Researcher: A lysine sits in a short loop between helices of our target, a bacterial anti-sigma factor antagonist, right beside a hydrophobic patch. We start from a nanobody directed at that site.

Target sequence: MSTQPKRRGLEVEDHGEITVVNFIDKKILDEQSIQKIGEDLFSLVDELGRKKILINFSNVEYLSSAALGKFITLNKKVNASGGKLVMCNINDDIFEVFEITKLNKLFNILKDEQTGLQAF

Starting nanobody: QVQLVESGGGLVQPGGSLRLSCAASRSIADFDYTGWYRQAPGKERESVASHFLDLLELYADSVKGRFTISRDNAKNTVYLQMNSLKPEDTAVYYCTTFSLSSRLLSWGQGTQVTVSS

Folding the sequences together gives this model.
Amino acid sequence: MSTQPKRRGLEVEDHGEITVVNFIDKKILDEQSIQKIGEDLFSLVDELGRKKILINFSNVEYLSSAALGKFITLNKKVNASGGKLVMCNINDDIFEVFEITKLNKLFNILKDEQTGLQAF
Amino acid sequence: QVQLVESGGGLVQPGGSLRLSCAASRSIADFDYTGWYRQAPGKERESVASHFLDLLELYADSVKGRFTISRDNAKNTVYLQMNSLKPEDTAVYYCTTFSLSSRLLSWGQGTQVTVSS
């Protein structure tokens, strides 16, 4: 009965209790795509009750400030629900932005998916 | 690019307060990140307070509860309110801004804060 019939900006897979999020687009820039990705991310917590979320950035080459805002909001939601959010495979250009803006002190950032899965 | 001018530093006794100002030459609403760093003699520069979008404020553990970052977009000014100052807070304080879209990182020249009895 329930489906996901619409265009998706992300893909979700389960590793036991851990929800792994991958992105379809290399650049998350336009307002409609950011809003949709945000809604999908928030529903993992608000609707599906997911508590262990690993976000894999291996396909992502650029993040806008609006996209980073969605991840800040997601982190707050996950933490408020008693869960844990982990990020992995952030390339050097994006990681530099995290360091400059101090987001590297907010988020749990690990090298790769294997290491990220072990952080739960 | 953008000029940042800090003011409000000076000599203050332990337990005192100071408010630092950082005037920007263009709209600070254009910057996703604003922050304050400090550098004490013989030490590395460290982040003190950070403001990212309208969503997040972060503070160093050593200043949490005593310092507050804020900004006034109409005045193009970033502030650091420093209360309950300690000798360990003695440093040159620098304002910084960053824009993600342009990758523009800017620094002020700094203002000296000295906490001494």
């Amino acid at each position: 009965m329930s489906t996901q019939p619409k265009r998706r900006g992300l893909e979700v897979e389960d590793h036991g209790e851990i929800t792994v999020v991958n992105f379809i687009d290399k650049k998350i820039l336009d307002e409609q795509s950011i809003q949709k990705i945000g809604e999908d991310l928030f529903s993992l917590v608000d609707e599906l009750g997911r508590k262990k979320i690993l976000i894999n950035f291996s396909n992502v080459e650029y993040l806008s400030s609006a996209a980073l805002g969605k991840f800040i909001t997601l982190n707050k939601k996950v933490n408020a629900s008693g869960g844990k959010l982990v990020m992995c495979n952030i390339n050097d250009d994006i990681f530099e932005v995290f360091e400059i803006t101090k987001l590297n002190k907010l988020f749990n950032i690990l090298k790769d998916e294997q290491t990220g899965l072990q952080a739960f | 690019q953008v000029q940042l001018v800090e003011s409000g530093g000076g000599l203050v006794q332990p337990g005192g307060s100071l408010r630092l100002s950082c005037a920007a030459s263009r709209s600070i609403a254009d910057f996703d990140y604003t922050g304050w760093y400090r550098q004490a003699p013989g030490k590395e520069r460290e982040s003190v307070a950070s403001h990212f979008l309208d969503l997040l404020e972060l503070y160093a553990d050593s200043v949490k509860g005593r310092f507050t970052i804020s900004r006034d977009n109409a005045k193009n000014t970033v502030y650091l309110q420093m209360n309950s100052l300690k000798p360990e807070d003695t440093a040159v304080y620098y304002c910084t801004t960053f824009s993600l879209s342009s990758r523009l990182l800017s620094w002020g020249q700094g203002t000296q804060v000295t906490v001494s009895s």

How do they meet?

Modeller: All structures and effects here are computed by structure prediction, not measured. Numbering runs sequentially along each chain, without an antibody scheme. That lysine is the target's Lys102, surrounded by the nanobody's Tyr37, Ser47, Ser50 and Leu58. The nanobody's Phe52, in CDR2, and Phe98, in CDR3, lie against the hydrophobic patch. Every change is to the nanobody, and each variant is compared with the baseline, the best design so far.

Researcher: Does threonine in place of Glu57, in CDR2, improve recognition of the target?

Modeller: No, predicted recognition is unaffected. Neither side chain keeps a lasting contact with the target, which probably explains why the charge is dispensable. The starting design remains the baseline.

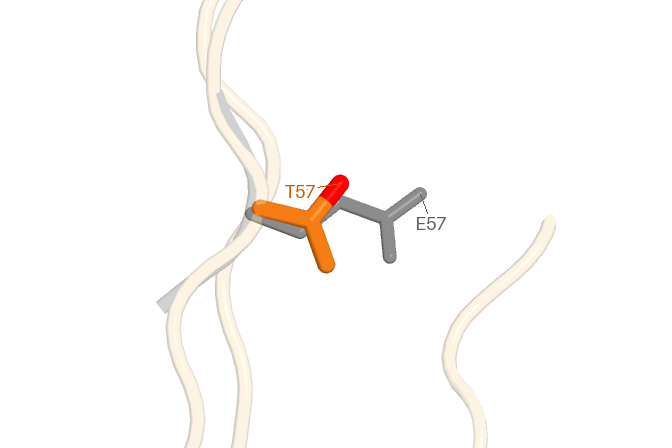
Threonine in place of Glu57, with the old side chain gray and the new orange; target residues, blue in close-ups, are too distant to appear. Throughout, dashed lines are the polar contacts of just the one model drawn; only those that persist from model to model count as bonds in the text.

Researcher: Are aspartate in place of Ser101 and proline in place of Leu105, both in CDR3, bad news for binding?

Modeller: Yes, predicted binding suffers badly. Position 101 only grazes the target's Tyr62 either way, and proline loses a faint touch on its Ile100. Elsewhere, Tyr37 loses its hydrogen bond to the target's Lys102, and Phe98 leaves the target's Val97. Proline may distort the loop, though the aspartate could contribute too.

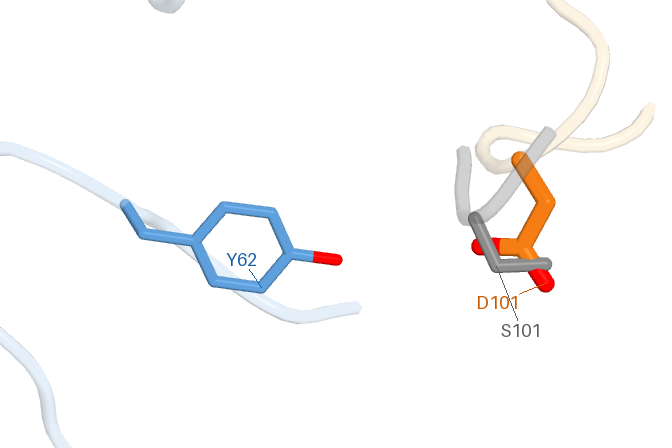
Aspartate in place of Ser101, with the target's Tyr62.

Researcher: With valine in place of Leu56 and lysine in place of Arg103, is the variant predicted to bind more strongly?

Modeller: No, it appears comparable. Valine preserves CDR2's hydrophobic contact with the target's Ile72 and Leu106. In CDR3, lysine gives up arginine's salt bridge to the target's Glu96 and hydrogen bond to its Asp93 backbone, suggesting that these polar links are not essential.

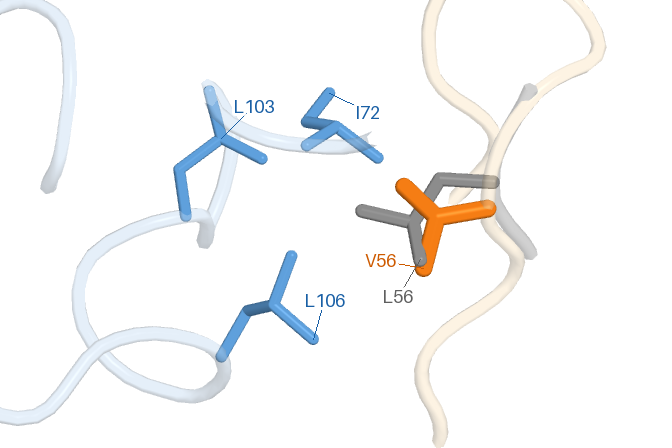
Valine in place of Leu56, with the target's Ile72, Leu103 and Leu106.

Researcher: True or false: alanine in place of Leu58, with arginine in place of Ser101, changes binding very little.

Modeller: False; modelled binding deteriorates. Leucine rests against the target's Lys102, which alanine is too short to reach, while arginine, like serine, just brushes the target's Tyr62. Lysine's hydrocarbon stem offers a packing surface, so uncovering it is a plausible cost.

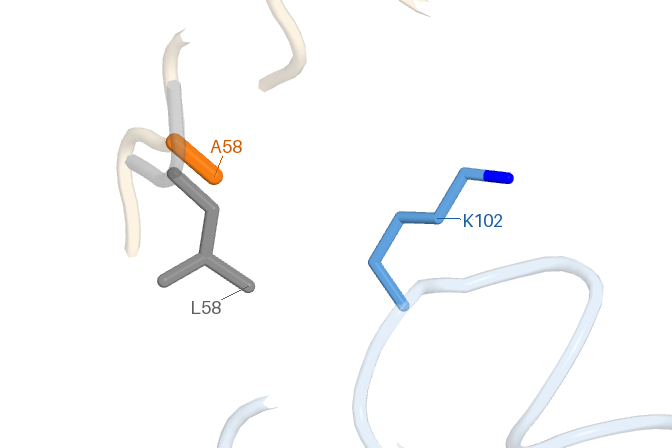
Alanine in place of Leu58, with the target's Lys102.

Researcher: Consider threonine in place of Leu58 and methionine in place of Leu105. Do they raise, lower or preserve binding?

Modeller: They preserve it, by prediction. Threonine still reaches the target's Lys102, and methionine settles against its Ile100, which leucine only skims. That brings no net gain, so the baseline stays.

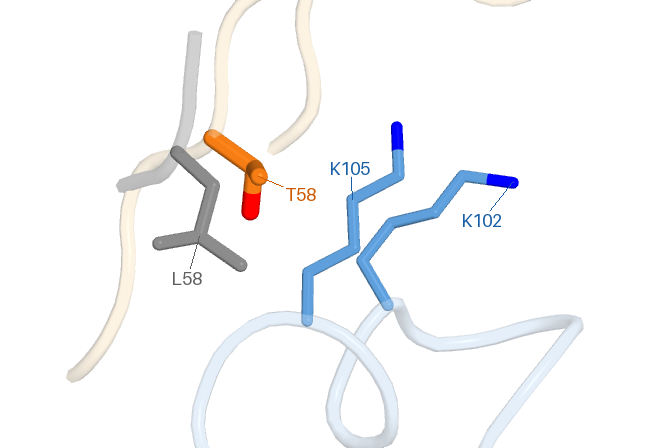
Threonine in place of Leu58, with the target's Lys102 and Lys105.

Researcher: Does binding get worse or better with valine in place of Leu58 and arginine in place of Phe98?

Modeller: Much worse, the model predicts, and it finds no reliable bound arrangement. In the baseline, Phe98 covers the target's Val97, Ile100 and Thr101. A charge on that largely nonpolar surface is the likelier culprit, but valine's share is unknown.

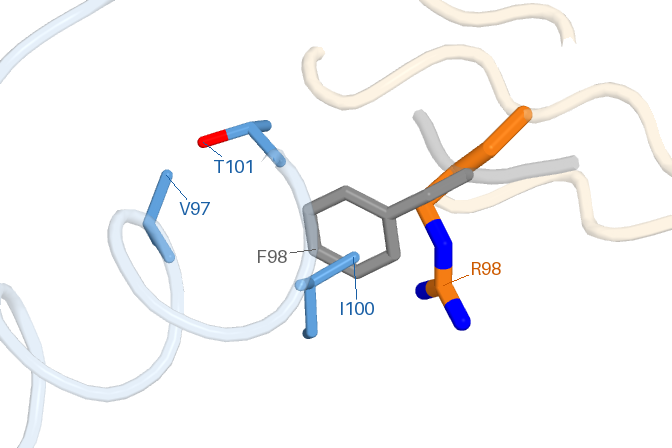
Arginine in place of Phe98, with the target's Val97, Ile100 and Thr101.

Researcher: Does lysine in place of Ser50, in CDR2, improve recognition?

Modeller: No, predicted recognition worsens sharply, and the nanobody's placement becomes uncertain. The small serine sits directly against the target's Lys102. A long, positive side chain there would plausibly both crowd and repel it.

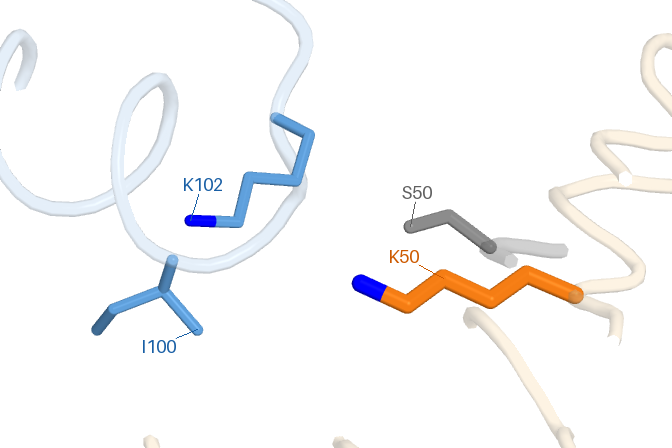
Lysine in place of Ser50, with the target's Ile100 and Lys102.

Researcher: In CDR1, do glycine in place of Asp32 and tryptophan in place of Tyr33 spell trouble for binding?

Modeller: Yes, computed binding falls steeply. Glycine cannot make aspartate's hydrogen bond to the target's Ser65. Tryptophan keeps tyrosine's contact with the target's Thr101, but Phe52 loses its own, and Tyr37's hydrogen bond goes. Either a looser loop or a bulkier ring could be unsettling the neighbours.

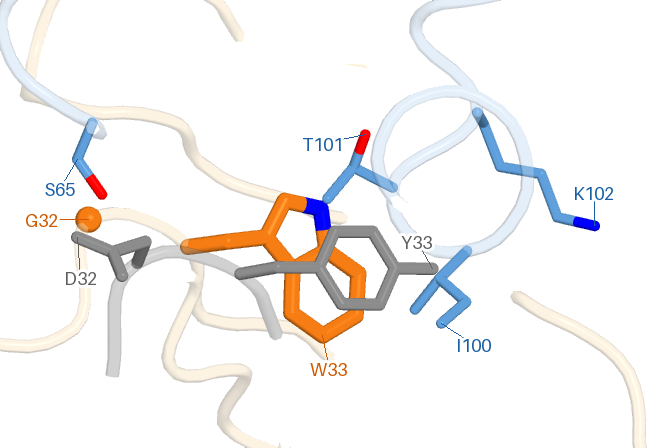
Tryptophan in place of Tyr33 and glycine in place of Asp32, with the target's Ser65, Thr101 and Lys102.

Researcher: Is the variant with alanine in place of Ser50 predicted to bind more strongly?

Modeller: No, it appears to bind more weakly. Removing just the hydroxyl ends the contact with the target's Lys102. A small polar group may suit that charged neighbour better than a methyl, although no hydrogen bond from the serine is modelled.

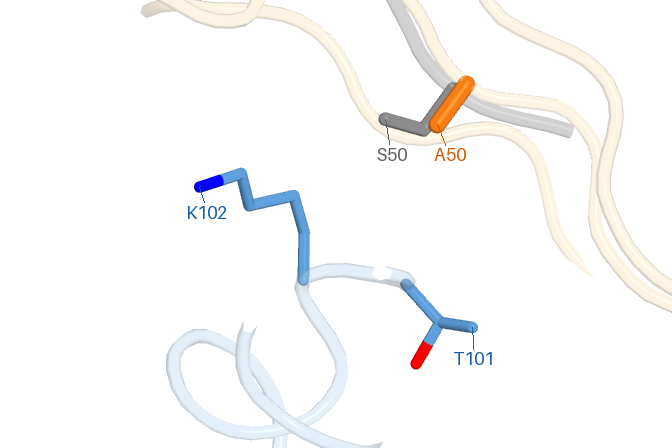
Alanine in place of Ser50, with the target's Thr101 and Lys102.

Researcher: True or false: threonine in place of Phe52, with arginine in place of Phe98, makes little difference.

Modeller: False; predicted binding deteriorates severely, leaving no trustworthy complex. In the baseline, Phe52 spans the target's Leu68, Ile72, Thr101 and Leu103. Replacing both rings with polar groups presumably strips the interface of its hydrophobic centre, though their separate costs are unresolved.

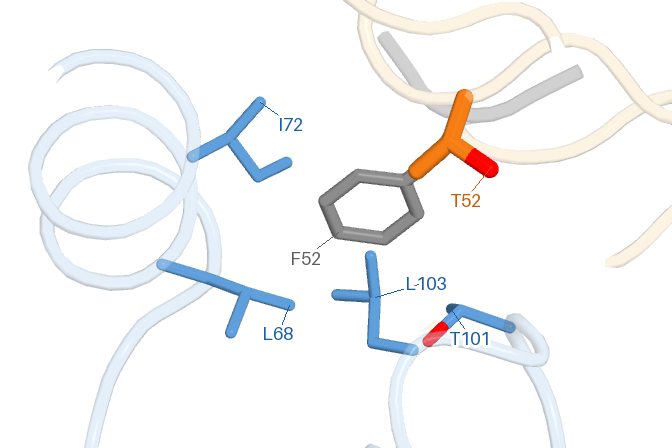
Threonine in place of Phe52, with the target's Leu68, Ile72, Thr101 and Leu103.

Researcher: Consider methionine in place of both Phe52 and Phe98. Does that raise, lower or preserve binding?

Modeller: It lowers predicted binding. Of the rings' target partners, Met52 retains only Thr101, and Met98 only Ile100. Hydrophobicity alone seems insufficient: slender, flexible chains cover less of this patch than broad rings do.

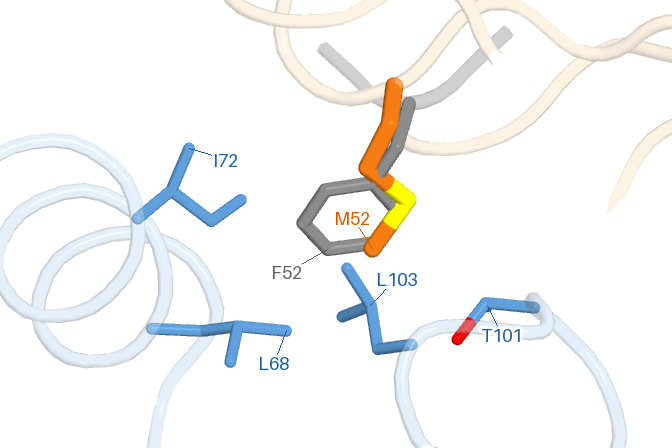
Methionine in place of Phe52, with the target's Leu68, Ile72, Thr101 and Leu103.

Researcher: Is binding worse or better with asparagine in place of Asp32 and serine in place of Phe98?

Modeller: Far worse, going by the prediction. Asparagine keeps the hydrogen bond to the target's Ser65, whereas serine loses all of the ring's packing. The nanobody's Leu100 and Leu105 pick up contacts nearby without making up the loss. I suspect the missing ring, although aspartate's charge goes too.

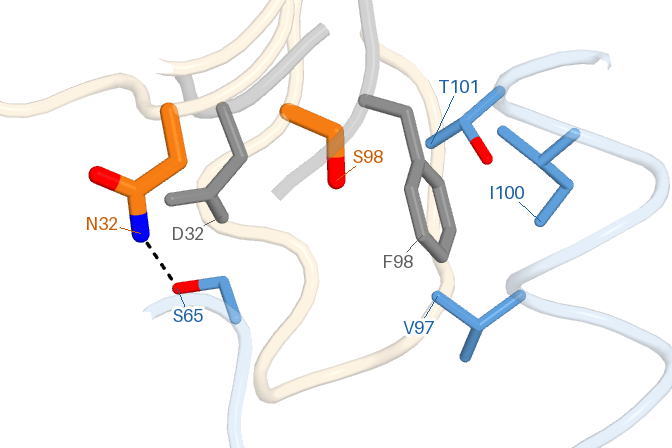
Serine in place of Phe98 and asparagine in place of Asp32, with the target's Ser65, Val97, Ile100 and Thr101.

Researcher: In CDR3, do tryptophan in place of Leu100 and lysine in place of Arg103 improve recognition?

Modeller: No, predicted recognition worsens. Leucine touches the target's Ser65, Leu68 and Val97; tryptophan spreads further and hydrogen bonds to the backbone of its Leu63. Lysine again drops arginine's polar links, which is tolerated alongside Val56. Excess bulk may be the problem, but the richer contacts don't themselves explain the decline.

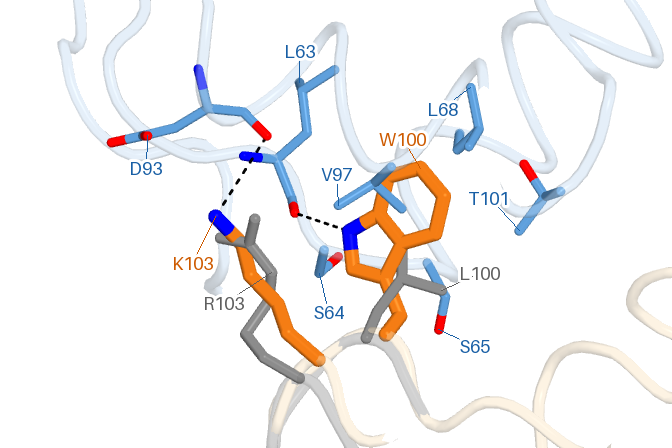
Tryptophan in place of Leu100 and lysine in place of Arg103, with the target's Leu63, Ser65, Leu68, Asp93 and Val97.

Researcher: Are alanine in place of Tyr33 and methionine in place of Ser101 bad news?

Modeller: Yes, modelled binding suffers. Alanine loses the ring's contact with the target's Thr101, methionine finds no steady partner, and Tyr37's hydrogen bond disappears. Tyrosine may help seal the patch's edge, though this pair cannot establish that.

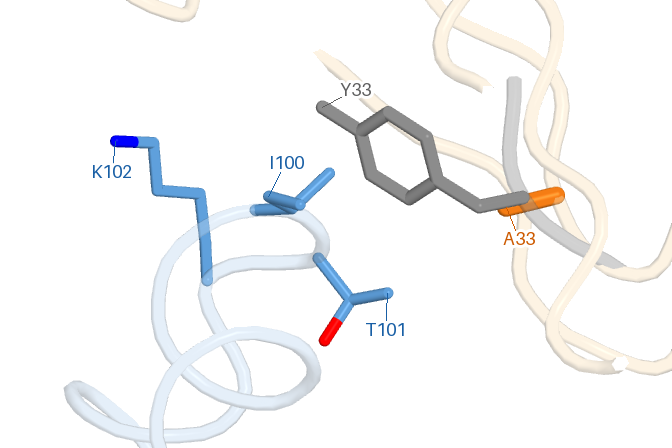
Alanine in place of Tyr33, with the target's Ile100, Thr101 and Lys102.

Researcher: With phenylalanine in place of Leu58 and arginine in place of Ser101, is stronger binding predicted?

Modeller: No, it appears comparable. The ring reaches the target's Lys105 as well as Lys102, while arginine stays clear of the target and Asp32 loses hold of its Ser65. The weaker Ala58 variant also carries Arg101, so the difference between those two comes from position 58.

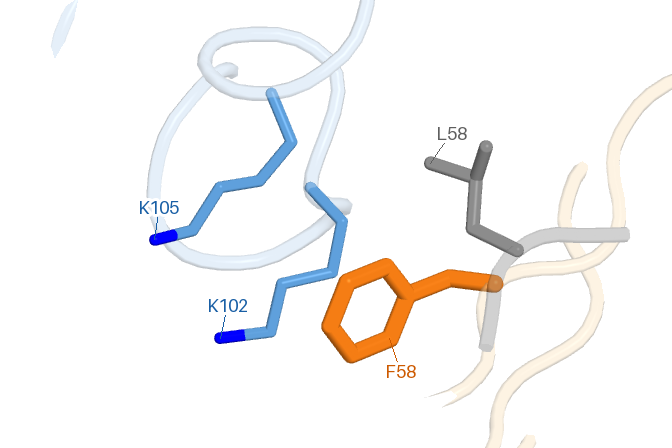
Phenylalanine in place of Leu58, with the target's Lys102 and Lys105.

Researcher: True or false: glycine in place of Ser50, with phenylalanine in place of Leu56, changes binding very little.

Modeller: True, as modelled. Glycine loses contact with the target's Lys102, but Tyr33 gains it, and Phe56 adds the target's Leu103 to Ile72 and Leu106. Those gains may offset the loss, or glycine may be easier to accommodate than alanine. The starting design is still the baseline.

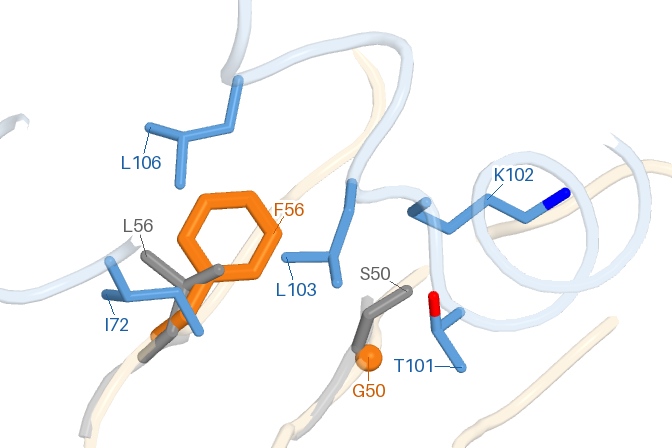
Phenylalanine in place of Leu56 and glycine in place of Ser50, with the target's Ile72, Lys102, Leu103 and Leu106.

Researcher: Consider valine in place of Leu56 and tyrosine in place of Leu58. Do they raise, lower or preserve binding?

Modeller: They raise predicted binding, and both enter the new baseline. Valine holds the target's Ile72 and Leu106, while tyrosine extends from its Lys102 to Lys105. Leu55 also gains contact with the target's Ile72, and Tyr37's hydrogen bond proves expendable. Aromatic rings suit lysine stems and charges, but Phe58 makes similar contacts in a variant without a gain, so the credit belongs to the pair.

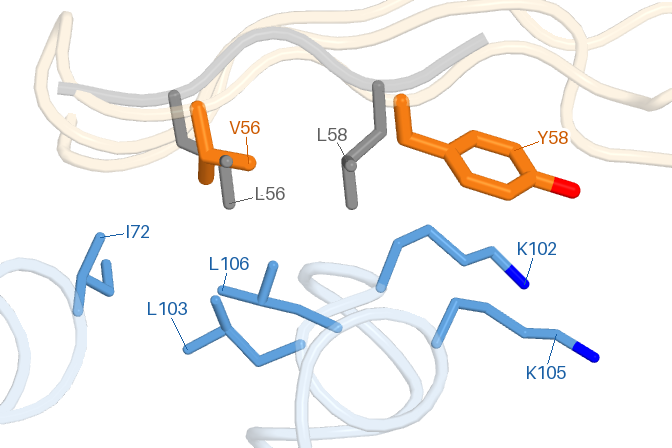
Valine in place of Leu56 and tyrosine in place of Leu58, with the target's Ile72, Lys102, Lys105 and Leu106.

Researcher: On that baseline, does binding get worse or better with valine in place of Leu100?

Modeller: Better, according to the prediction, so valine is carried forward. It keeps the target's Ser65 and Val97 but releases Leu68, and Arg103 regains its hydrogen bond to the target's Asp93 backbone. A compact side chain may let CDR3 sit more comfortably, which also fits the tryptophan result.

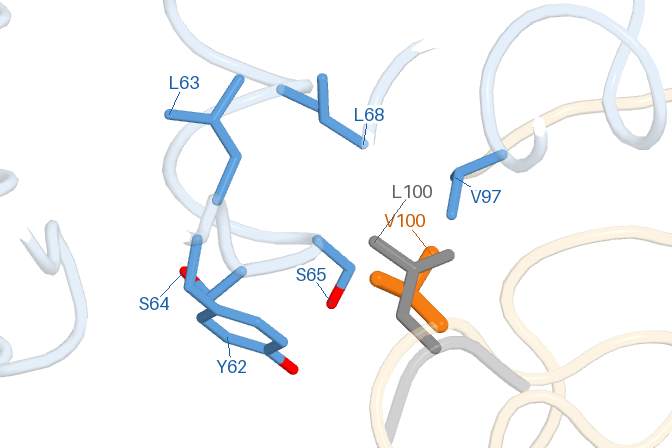
Valine in place of Leu100, with the target's Ser65, Leu68 and Val97.

Researcher: Do leucine in place of Thr34, in CDR1, and threonine in place of Ser102, in CDR3, improve recognition?

Modeller: No, predicted recognition is unaffected. Neither position engages the target steadily before or after, so these changes are not kept.

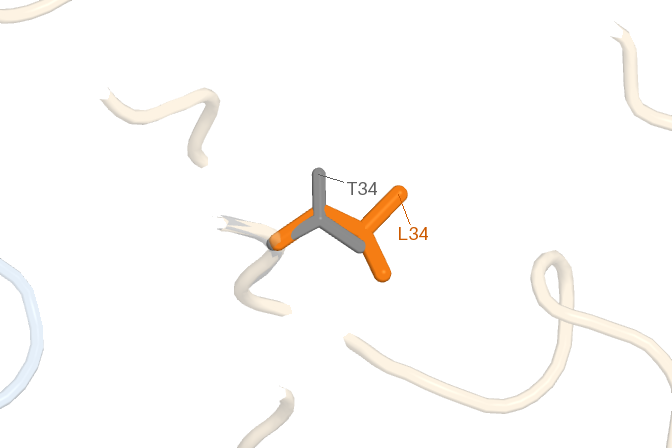
Leucine in place of Thr34, with no target residue near enough to be drawn.

Researcher: Which design is best overall?

Modeller: The one carrying Val56, Tyr58 and Val100. It is predicted to bind better than the start, with a confidently modelled interface.

Final nanobody: QVQLVESGGGLVQPGGSLRLSCAASRSIADFDYTGWYRQAPGKERESVASHFLDLVEYYADSVKGRFTISRDNAKNTVYLQMNSLKPEDTAVYYCTTFSVSSRLLSWGQGTQVTVSS

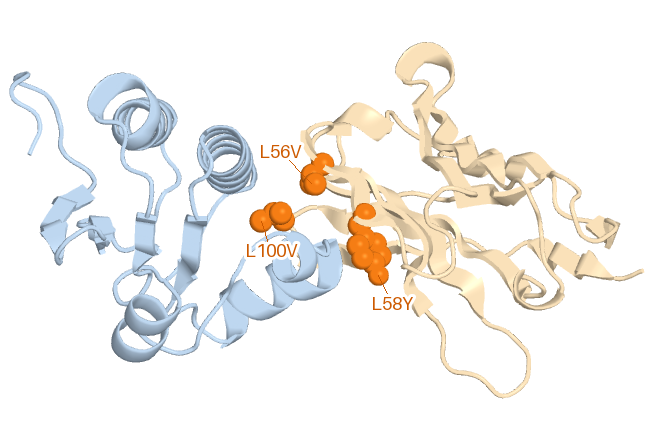
The final complex, with the target pale blue, the nanobody pale orange and the side chains that differ from the start as orange spheres.

Researcher: What does this target want from a binder?

Modeller: The predictions favor phenylalanines at nanobody positions 52 and 98, covering the target's hydrophobic patch from Leu68 and Ile72 across to Val97 and Ile100. Around them, they favor compact valine at 100, a hydrophobic residue at 56, and tyrosine at 58, alongside Val56, lying against the target's Lys102 and Lys105. Asp32 and Tyr33 are worth retaining at the edge, though neither is changed alone, and position 50 should stay small, preferably serine.

They disfavor lysine at 50, where it faces the target's Lys102, alanine at 50 or 58, and polar or flexible replacements for the central rings. Tryptophan at 33 or 100 and proline at 105 appear only in weaker pairs and deserve caution. Overall, the predictions favor side chains that fit the patch over those that merely add contacts.